Student: The target is a YCII-related domain-containing protein from Microbacterium sp.: MTTYLVLYRRPAAAPDPMADPDPQAMAEGKAAWGAWLRGAGDAVVDFGSPTFPVEPAEGPDRISGFTILQAGSRAELEWLLSTHPHRTEGSFEVHAFARPPGA

The starting nanobody, numbered sequentially along its chain, is: QVQLVESGGRLVQTGGSLRLSCAASGDTSRIHDVGWFRQAPGKEREFVAAIIMGTGKTYYADSVAGRFTISRDNAKNTVALQMNSLKPEDTAIYYCAARKYIGSPTLKVYWGQGTQVTVSS

Modelled complex:
Amino acid sequence: MTTYLVLYRRPAAAPDPMADPDPQAMAEGKAAWGAWLRGAGDAVVDFGSPTFPVEPAEGPDRISGFTILQAGSRAELEWLLSTHPHRTEGSFEVHAFARPPGA
Amino acid sequence: QVQLVESGGRLVQTGGSLRLSCAASGDTSRIHDVGWFRQAPGKEREFVAAIIMGTGKTYYADSVAGRFTISRDNAKNTVALQMNSLKPEDTAIYYCAARKYIGSPTLKVYWGQGTQVTVSS
Repeated sequence: MTTYLVLYRRPAAAPDPMADPDPQAMAEGKAAWGAWLRGAGDAVVDFGSPTFPVEPAEGPDRISGFTILQAGSRAELEWLLSTHPHRTEGSFEVHAFARPPGA
Repeated sequence: QVQLVESGGRLVQTGGSLRLSCAASGDTSRIHDVGWFRQAPGKEREFVAAIIMGTGKTYYADSVAGRFTISRDNAKNTVALQMNSLKPEDTAIYYCAARKYIGSPTLKVYWGQGTQVTVSS
């Protein structure tokens, strides 16, 4: 069992969805994320949060949020991410937790 | 307790097609989704495709999208992988796996034994 930090990324020019919300799109998004969460079960260590850069993003995309997941293998992690609704809006940056030095 | 058995793996030529089957037996209740995975020699096991059993919604790895189709037959407790336009890089042992609720929110992953697919040049 390995724990992963998963960063959500999206195009830096993509509009902030909270700046001009469409109620139907927000309801559909909430439903899709809820369905994914139910399927993921205890693989979700921390559901995470949306984030915004404090400084303007440089380059083609930016971090838009995070989650912390656990999985028994990289293949199981790929299963979780491949069914994740964020796939249609952006990409994932994945980091495995390491053992801290001097532990 | 659920058991999964893959079948249908064999040798095929580049450009050919092959259909794999994953049969589930035992306690098949509360299966959330079924996935196909593959492992080539010297490589890590990778995700290929998944189907959500309740809705029929399907998902594919980019490397197989448009060539492979996952489907279900609930009457026979089977999930199939239709593989078209096969390439030598599709050569691998193919595994099916199921995520089953054993106590909400706890899911357990059950793996099949694998079936060998070989795509010749």

Tutor: All structures and outcomes here are computed predictions, with no experimental confirmation.

Student: How is predicted binding affected by p.His32Asn with p.Leu107Val? The binder's His32, in CDR1, rests on target Gly39, while Leu107, in CDR3, grazes the target from Arg38 to Asp42.

Tutor: Positively, so this becomes the parent sequence. Asn32 only brushes Gly39, but Val107 makes a backbone hydrogen bond to Asp42, and binder Asp62 gains a salt bridge with target Arg87. The new polar contacts may help, though neither change can be credited alone.

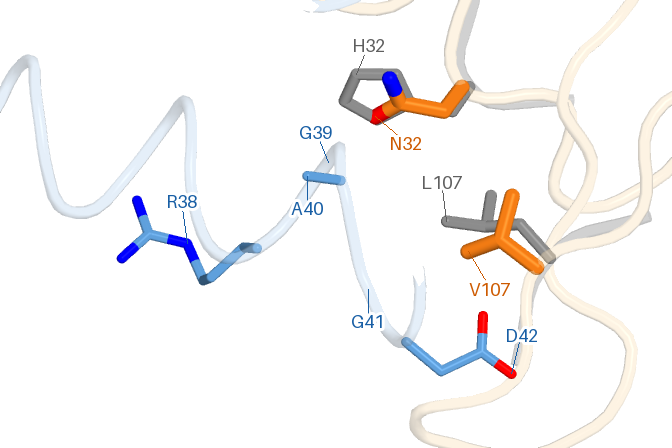
p.Leu107Val and p.His32Asn beside target Arg38 to Asp42, with old side chains gray, new ones orange and target residues blue. In every panel, a dashed line is a polar contact in that particular model; a bond that most other predictions lack is treated as absent in the text.

Student: Would p.Ala50Pro, p.Tyr59Phe and p.Ala98Ser compromise the hold? In CDR2, Ala50 grazes target Trp79 and Thr83, and Tyr59 lies against Thr83. In CDR3, Ala98 skims Trp79.

Tutor: Unlikely; the hold is predicted to tighten, and all three enter the parent sequence. Pro50 meets target Ser82 and Thr83, Phe59 meets Ser82 and Arg87, and Ser98 stays peripheral. Binder Ile52 and Lys57 also reach Thr83. Fuller packing there plausibly outweighs the loss of the Asp62 salt bridge.

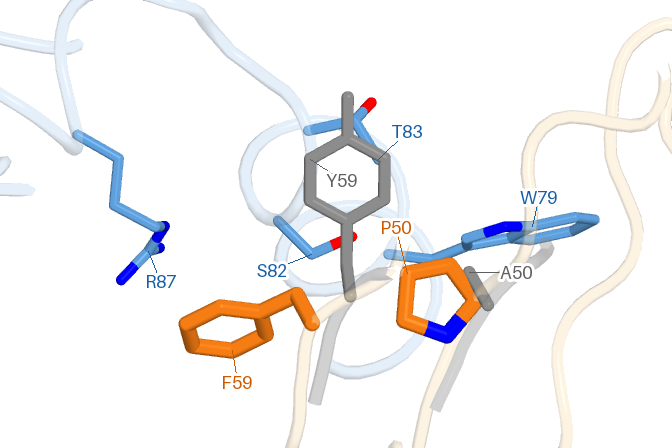
p.Tyr59Phe and p.Ala50Pro with target Trp79, Ser82, Thr83 and Arg87.

Student: Is the p.Val34Leu variant a stronger binder than the parent sequence? Val34, in CDR1, has only marginal contact with target Trp79.

Tutor: No, it is predicted to be far weaker. Leu34 is equally marginal, but binder Phe47 loses Trp79 and Lys57 loses Thr83. The larger side chain may disturb its neighbors.

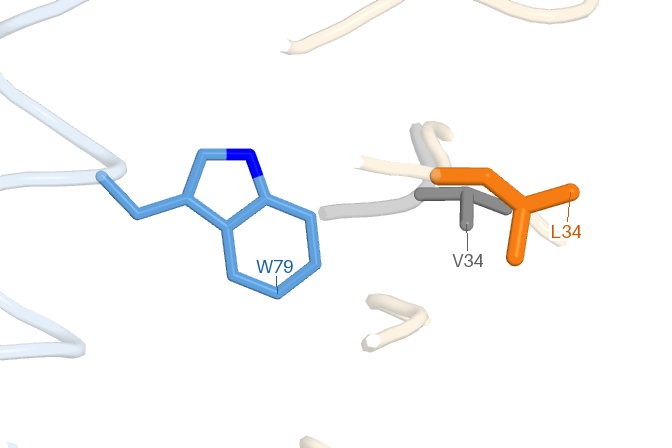
p.Val34Leu near target Trp79.

Student: Evaluate p.Gly35Ala, p.Arg99Val and p.Pro105Asn together. Gly35, in CDR1, skims target Trp79. In CDR3, Arg99 lies against Trp79 and Leu80, and Pro105 shares a backbone hydrogen bond with Asp42.

Tutor: Predicted affinity falls sharply, and no reliable binding arrangement emerges. Crowding at 35, lost reach at 99 or a looser loop at 105 could each contribute.

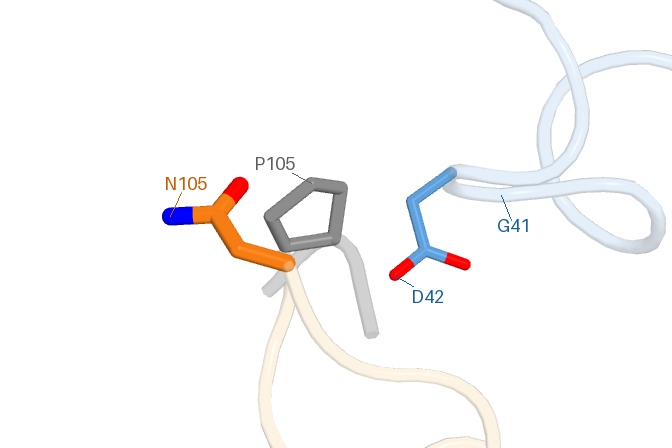
p.Pro105Asn overlaid on the parent pose, with target Gly41 and Asp42.

Student: How is binding affected by p.Pro50Arg with p.Val109Ala? Pro50 sits against target Ser82 and Thr83, and Val109, in CDR3, against Trp79.

Tutor: Very negatively in the prediction, which leaves the placement uncertain. Arginine may not fit proline's space, and alanine offers Trp79 less nonpolar surface.

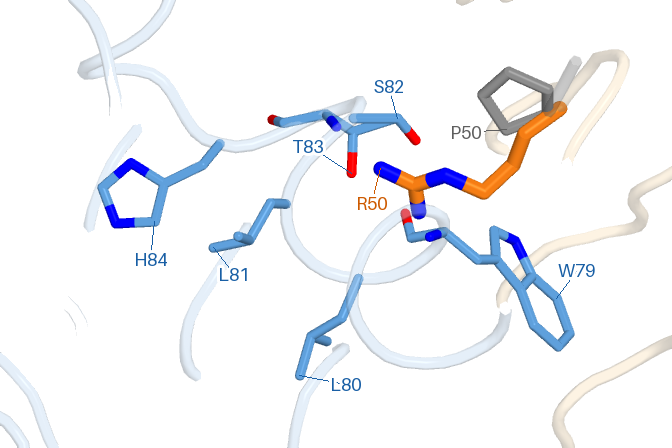
p.Pro50Arg overlaid on the parent pose, with target Trp79 to His84.

Student: Would p.Asn32Gln with p.Ser98Gly compromise the hold? Asn32 brushes target Gly39, and Ser98 brushes Trp79.

Tutor: Yes, it is expected to loosen. Gln32 finds no consistent partner, Gly98 still brushes Trp79, and binder Lys57 stops packing against Thr83. Glycine might make CDR3 floppier, but these small contact shifts explain little.

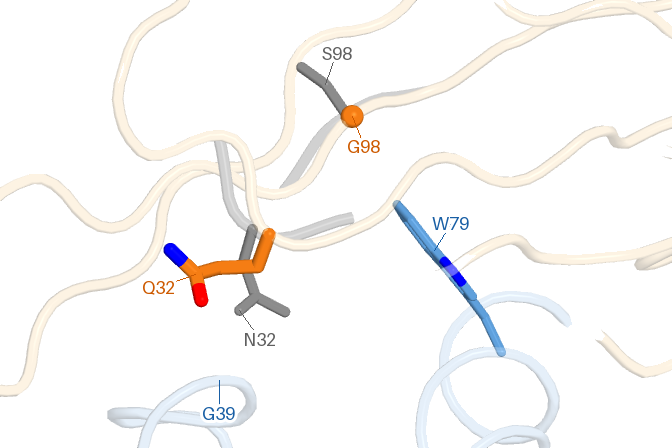
p.Ser98Gly and p.Asn32Gln with target Gly39 and Trp79.

Student: Is the p.Gly35Arg variant a stronger binder? Gly35 just reaches target Trp79.

Tutor: No, it is predicted to be much weaker, with no dependable pose. This change stands alone, suggesting that a long, charged side chain has no place so close to the tryptophan.

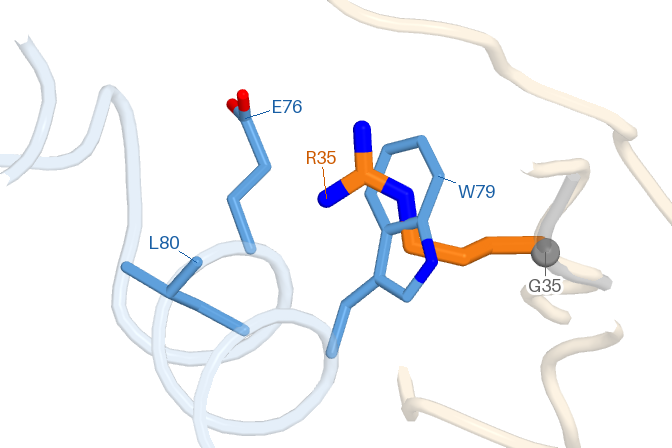
p.Gly35Arg overlaid on the parent pose, with target Glu76, Trp79 and Leu80.

Student: Evaluate p.Val34Ile, p.Pro50Ser and p.Arg99Met. Val34 grazes target Trp79, Pro50 contacts Ser82 and Thr83, and Arg99 contacts Trp79 and Leu80.

Tutor: Computed affinity drops steeply, and the complex cannot be placed with confidence. Methionine keeps much of arginine's length without its polar tip, but extra bulk at 34 or losing proline's ring could matter as much.

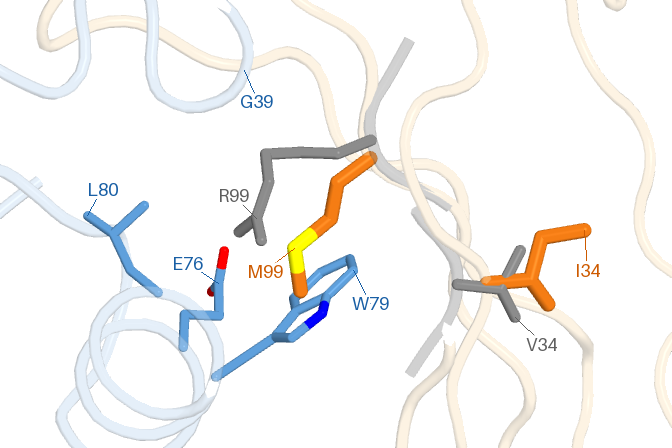
p.Arg99Met and p.Val34Ile overlaid on the parent pose, with target Gly39, Glu76, Trp79 and Leu80.

Student: How is binding affected by p.Asp33Arg? Asp33, in CDR1, both touches and hydrogen-bonds to target Trp79.

Tutor: Very negatively, by the prediction. Arg33 still touches Trp79 but bonds to Thr83 instead, and binder Val109 loses its packing on Trp79. Aspartate can accept a hydrogen bond from the indole NH, whereas arginine's side chain donates them, which probably matters here.

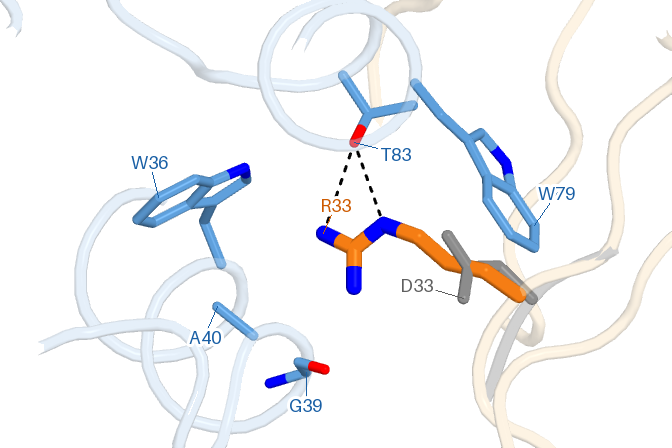
p.Asp33Arg with target Trp36, Gly39, Ala40, Trp79 and Thr83.

Student: Would p.Phe59Leu with p.Val107Ala compromise the hold? Phe59 lies against target Ser82 and Arg87, and Val107 has its backbone bond to Asp42.

Tutor: Yes, severely in the model. Leu59 keeps both partners, but Ala107 loses the bond. Binder Asp33 and Lys57 also lose their hydrogen bonds to Trp79 and Thr83, hinting that the smaller side chains unsettle the wider interface.

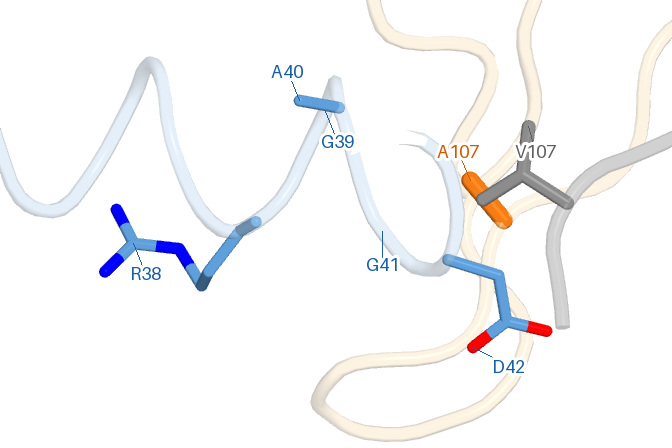
p.Val107Ala beside target Arg38 to Asp42.

Student: Is the p.Phe59Arg variant a stronger binder? It replaces the ring against target Ser82 and Arg87.

Tutor: No, it is predicted to be about equivalent, so Phe59 stays. Arg59 keeps both contacts while bringing a like charge near Arg87. Binder Tyr101 gains bonds to the backbone of target Arg38 and Gly39, perhaps offsetting any repulsion.

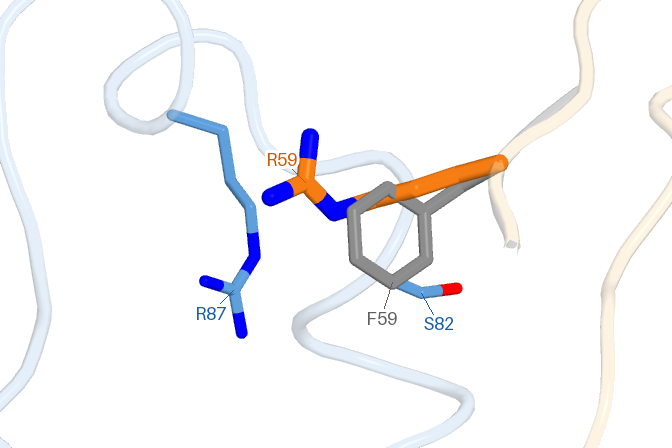
p.Phe59Arg with target Ser82 and Arg87.

Student: Evaluate p.Phe59Tyr, which adds a hydroxyl to that same ring.

Tutor: There is no discernible effect on predicted affinity, and the parent sequence stands. Tyr59 keeps the packing and hydrogen-bonds to target Arg87. That bond may merely replace one with water.

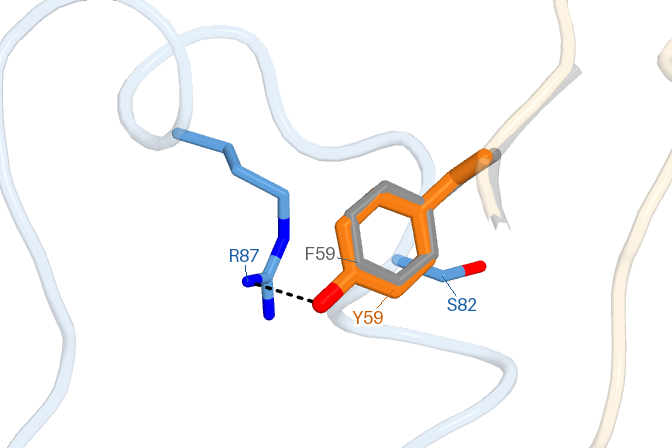
p.Phe59Tyr with target Ser82 and Arg87.

Student: How is binding affected by p.Val34Met, p.Ser98Ala and p.Arg99Met? Val34 and Ser98 graze target Trp79, and Arg99 rests on Trp79 and Leu80.

Tutor: Predicted binding suffers badly, leaving no trustworthy pose. Again a larger residue at 34 accompanies the loss of Arg99, so the causes cannot be separated.

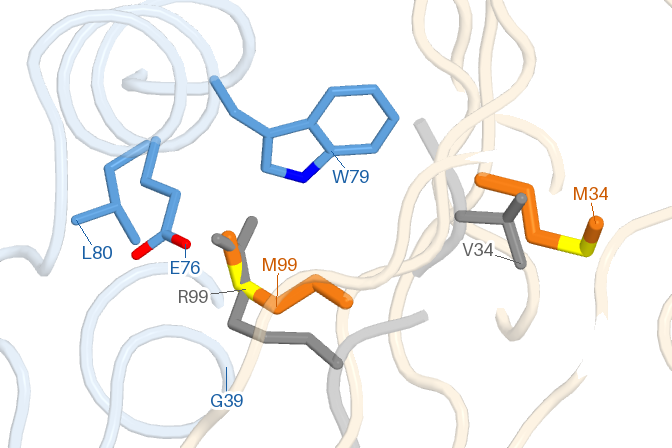
p.Arg99Met and p.Val34Met with target Gly39, Glu76, Trp79 and Leu80.

Student: Would p.Phe59Pro with p.Arg99Tyr compromise the hold? Phe59 covers target Ser82 and Arg87, and Arg99 covers Trp79 and Leu80.

Tutor: Yes, the expected loss is large and the placement unresolved. Proline could distort the strand at 59, and tyrosine's rigid ring may not fit where arginine bends.

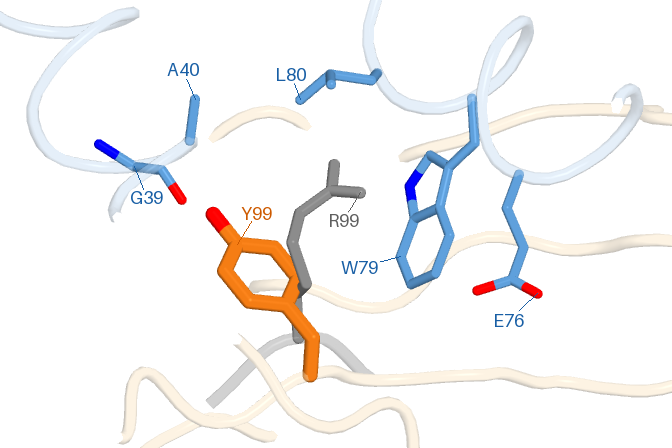
p.Arg99Tyr overlaid on the parent pose, with target Gly39, Ala40, Glu76, Trp79 and Leu80.

Student: Is the p.Tyr101Phe variant a stronger binder? Tyr101, in CDR3, has no lasting target contact in the parent sequence.

Tutor: Yes, it is predicted to be stronger and becomes the parent sequence. Phe101 settles against target Gly39 and Gly41. Binder Asn32 now packs against Gly39, and Arg99 trades Leu80 for hydrogen bonds to the backbone of Gly39 and Ala40. Without its hydroxyl, the ring probably lies more easily on the backbone that these glycines expose.

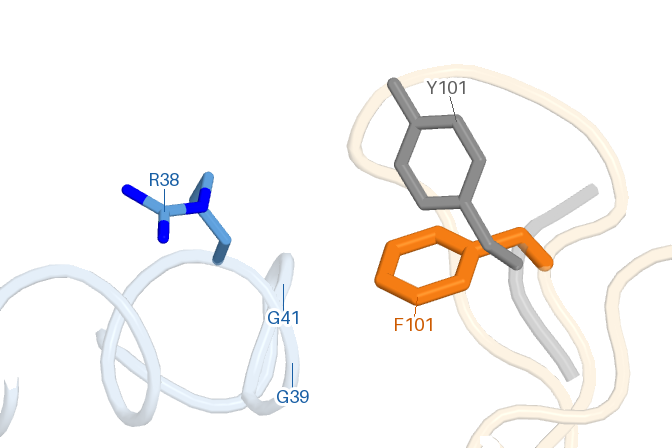
p.Tyr101Phe with target Arg38, Gly39 and Gly41.

Student: Evaluate p.Arg99Lys with p.Val109Leu. Arg99 makes those backbone bonds and contacts target Ala40 and Trp79, while Val109 now only skims Glu76 and Trp79.

Tutor: Predicted affinity decreases. Leu109 packs against both residues, but Lys99 retains only Trp79, and binder Asn32 and Phe101 lose packing on Gly39 and Gly41, respectively. Lysine may be unable to reproduce arginine's forked hydrogen bonding, though leucine could share the blame.

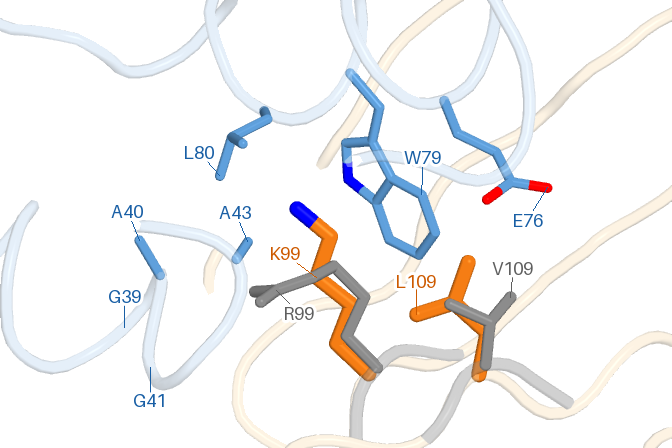
p.Arg99Lys and p.Val109Leu with target Gly39, Ala40, Glu76 and Trp79.

Student: Which design is best overall?

Tutor: The one carrying p.His32Asn, p.Ala50Pro, p.Tyr59Phe, p.Ala98Ser, p.Tyr101Phe and p.Leu107Val. It is predicted to bind far better than the start, with a confidently modelled interface: QVQLVESGGRLVQTGGSLRLSCAASGDTSRINDVGWFRQAPGKEREFVAPIIMGTGKTFYADSVAGRFTISRDNAKNTVALQMNSLKPEDTAIYYCASRKFIGSPTVKVYWGQGTQVTVSS

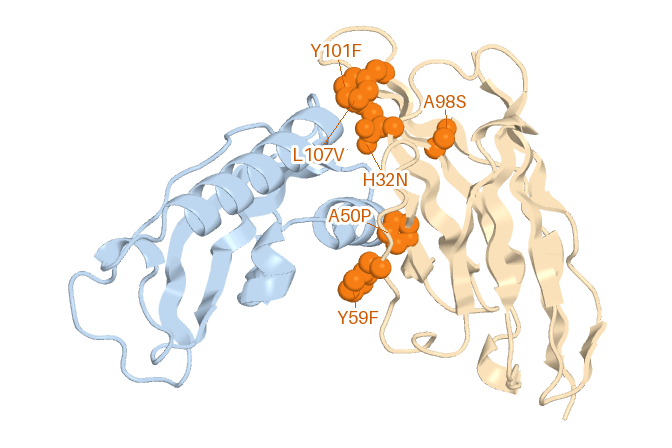
The final complex, with the target pale blue, the binder pale orange and side chains that differ from the start as orange spheres.

Student: What does this target want from a binder?

Tutor: The predictions favor enclosing the target's helical Trp79 with binder Phe37, Phe47, Ala97 and Arg99, plus a hydrogen-bond acceptor, Asp33. On one side, Pro50, Ile52 and Lys57 cover target Thr83, while position 59 meets Ser82 and Arg87 about equally well with phenylalanine, tyrosine or arginine.

On the other side, the target's Gly39 to Asp42 stretch suits a nonpolar ring at binder position 101, hydrogen bonds from Arg99's side chain, and backbone bonds from Pro105 and Val107.

The predictions disfavor leucine at binder position 34 and arginine at 33 or 35. Every variant replacing Pro50 or Arg99 also fares worse, though always alongside other changes, so keeping them is prudent rather than proven.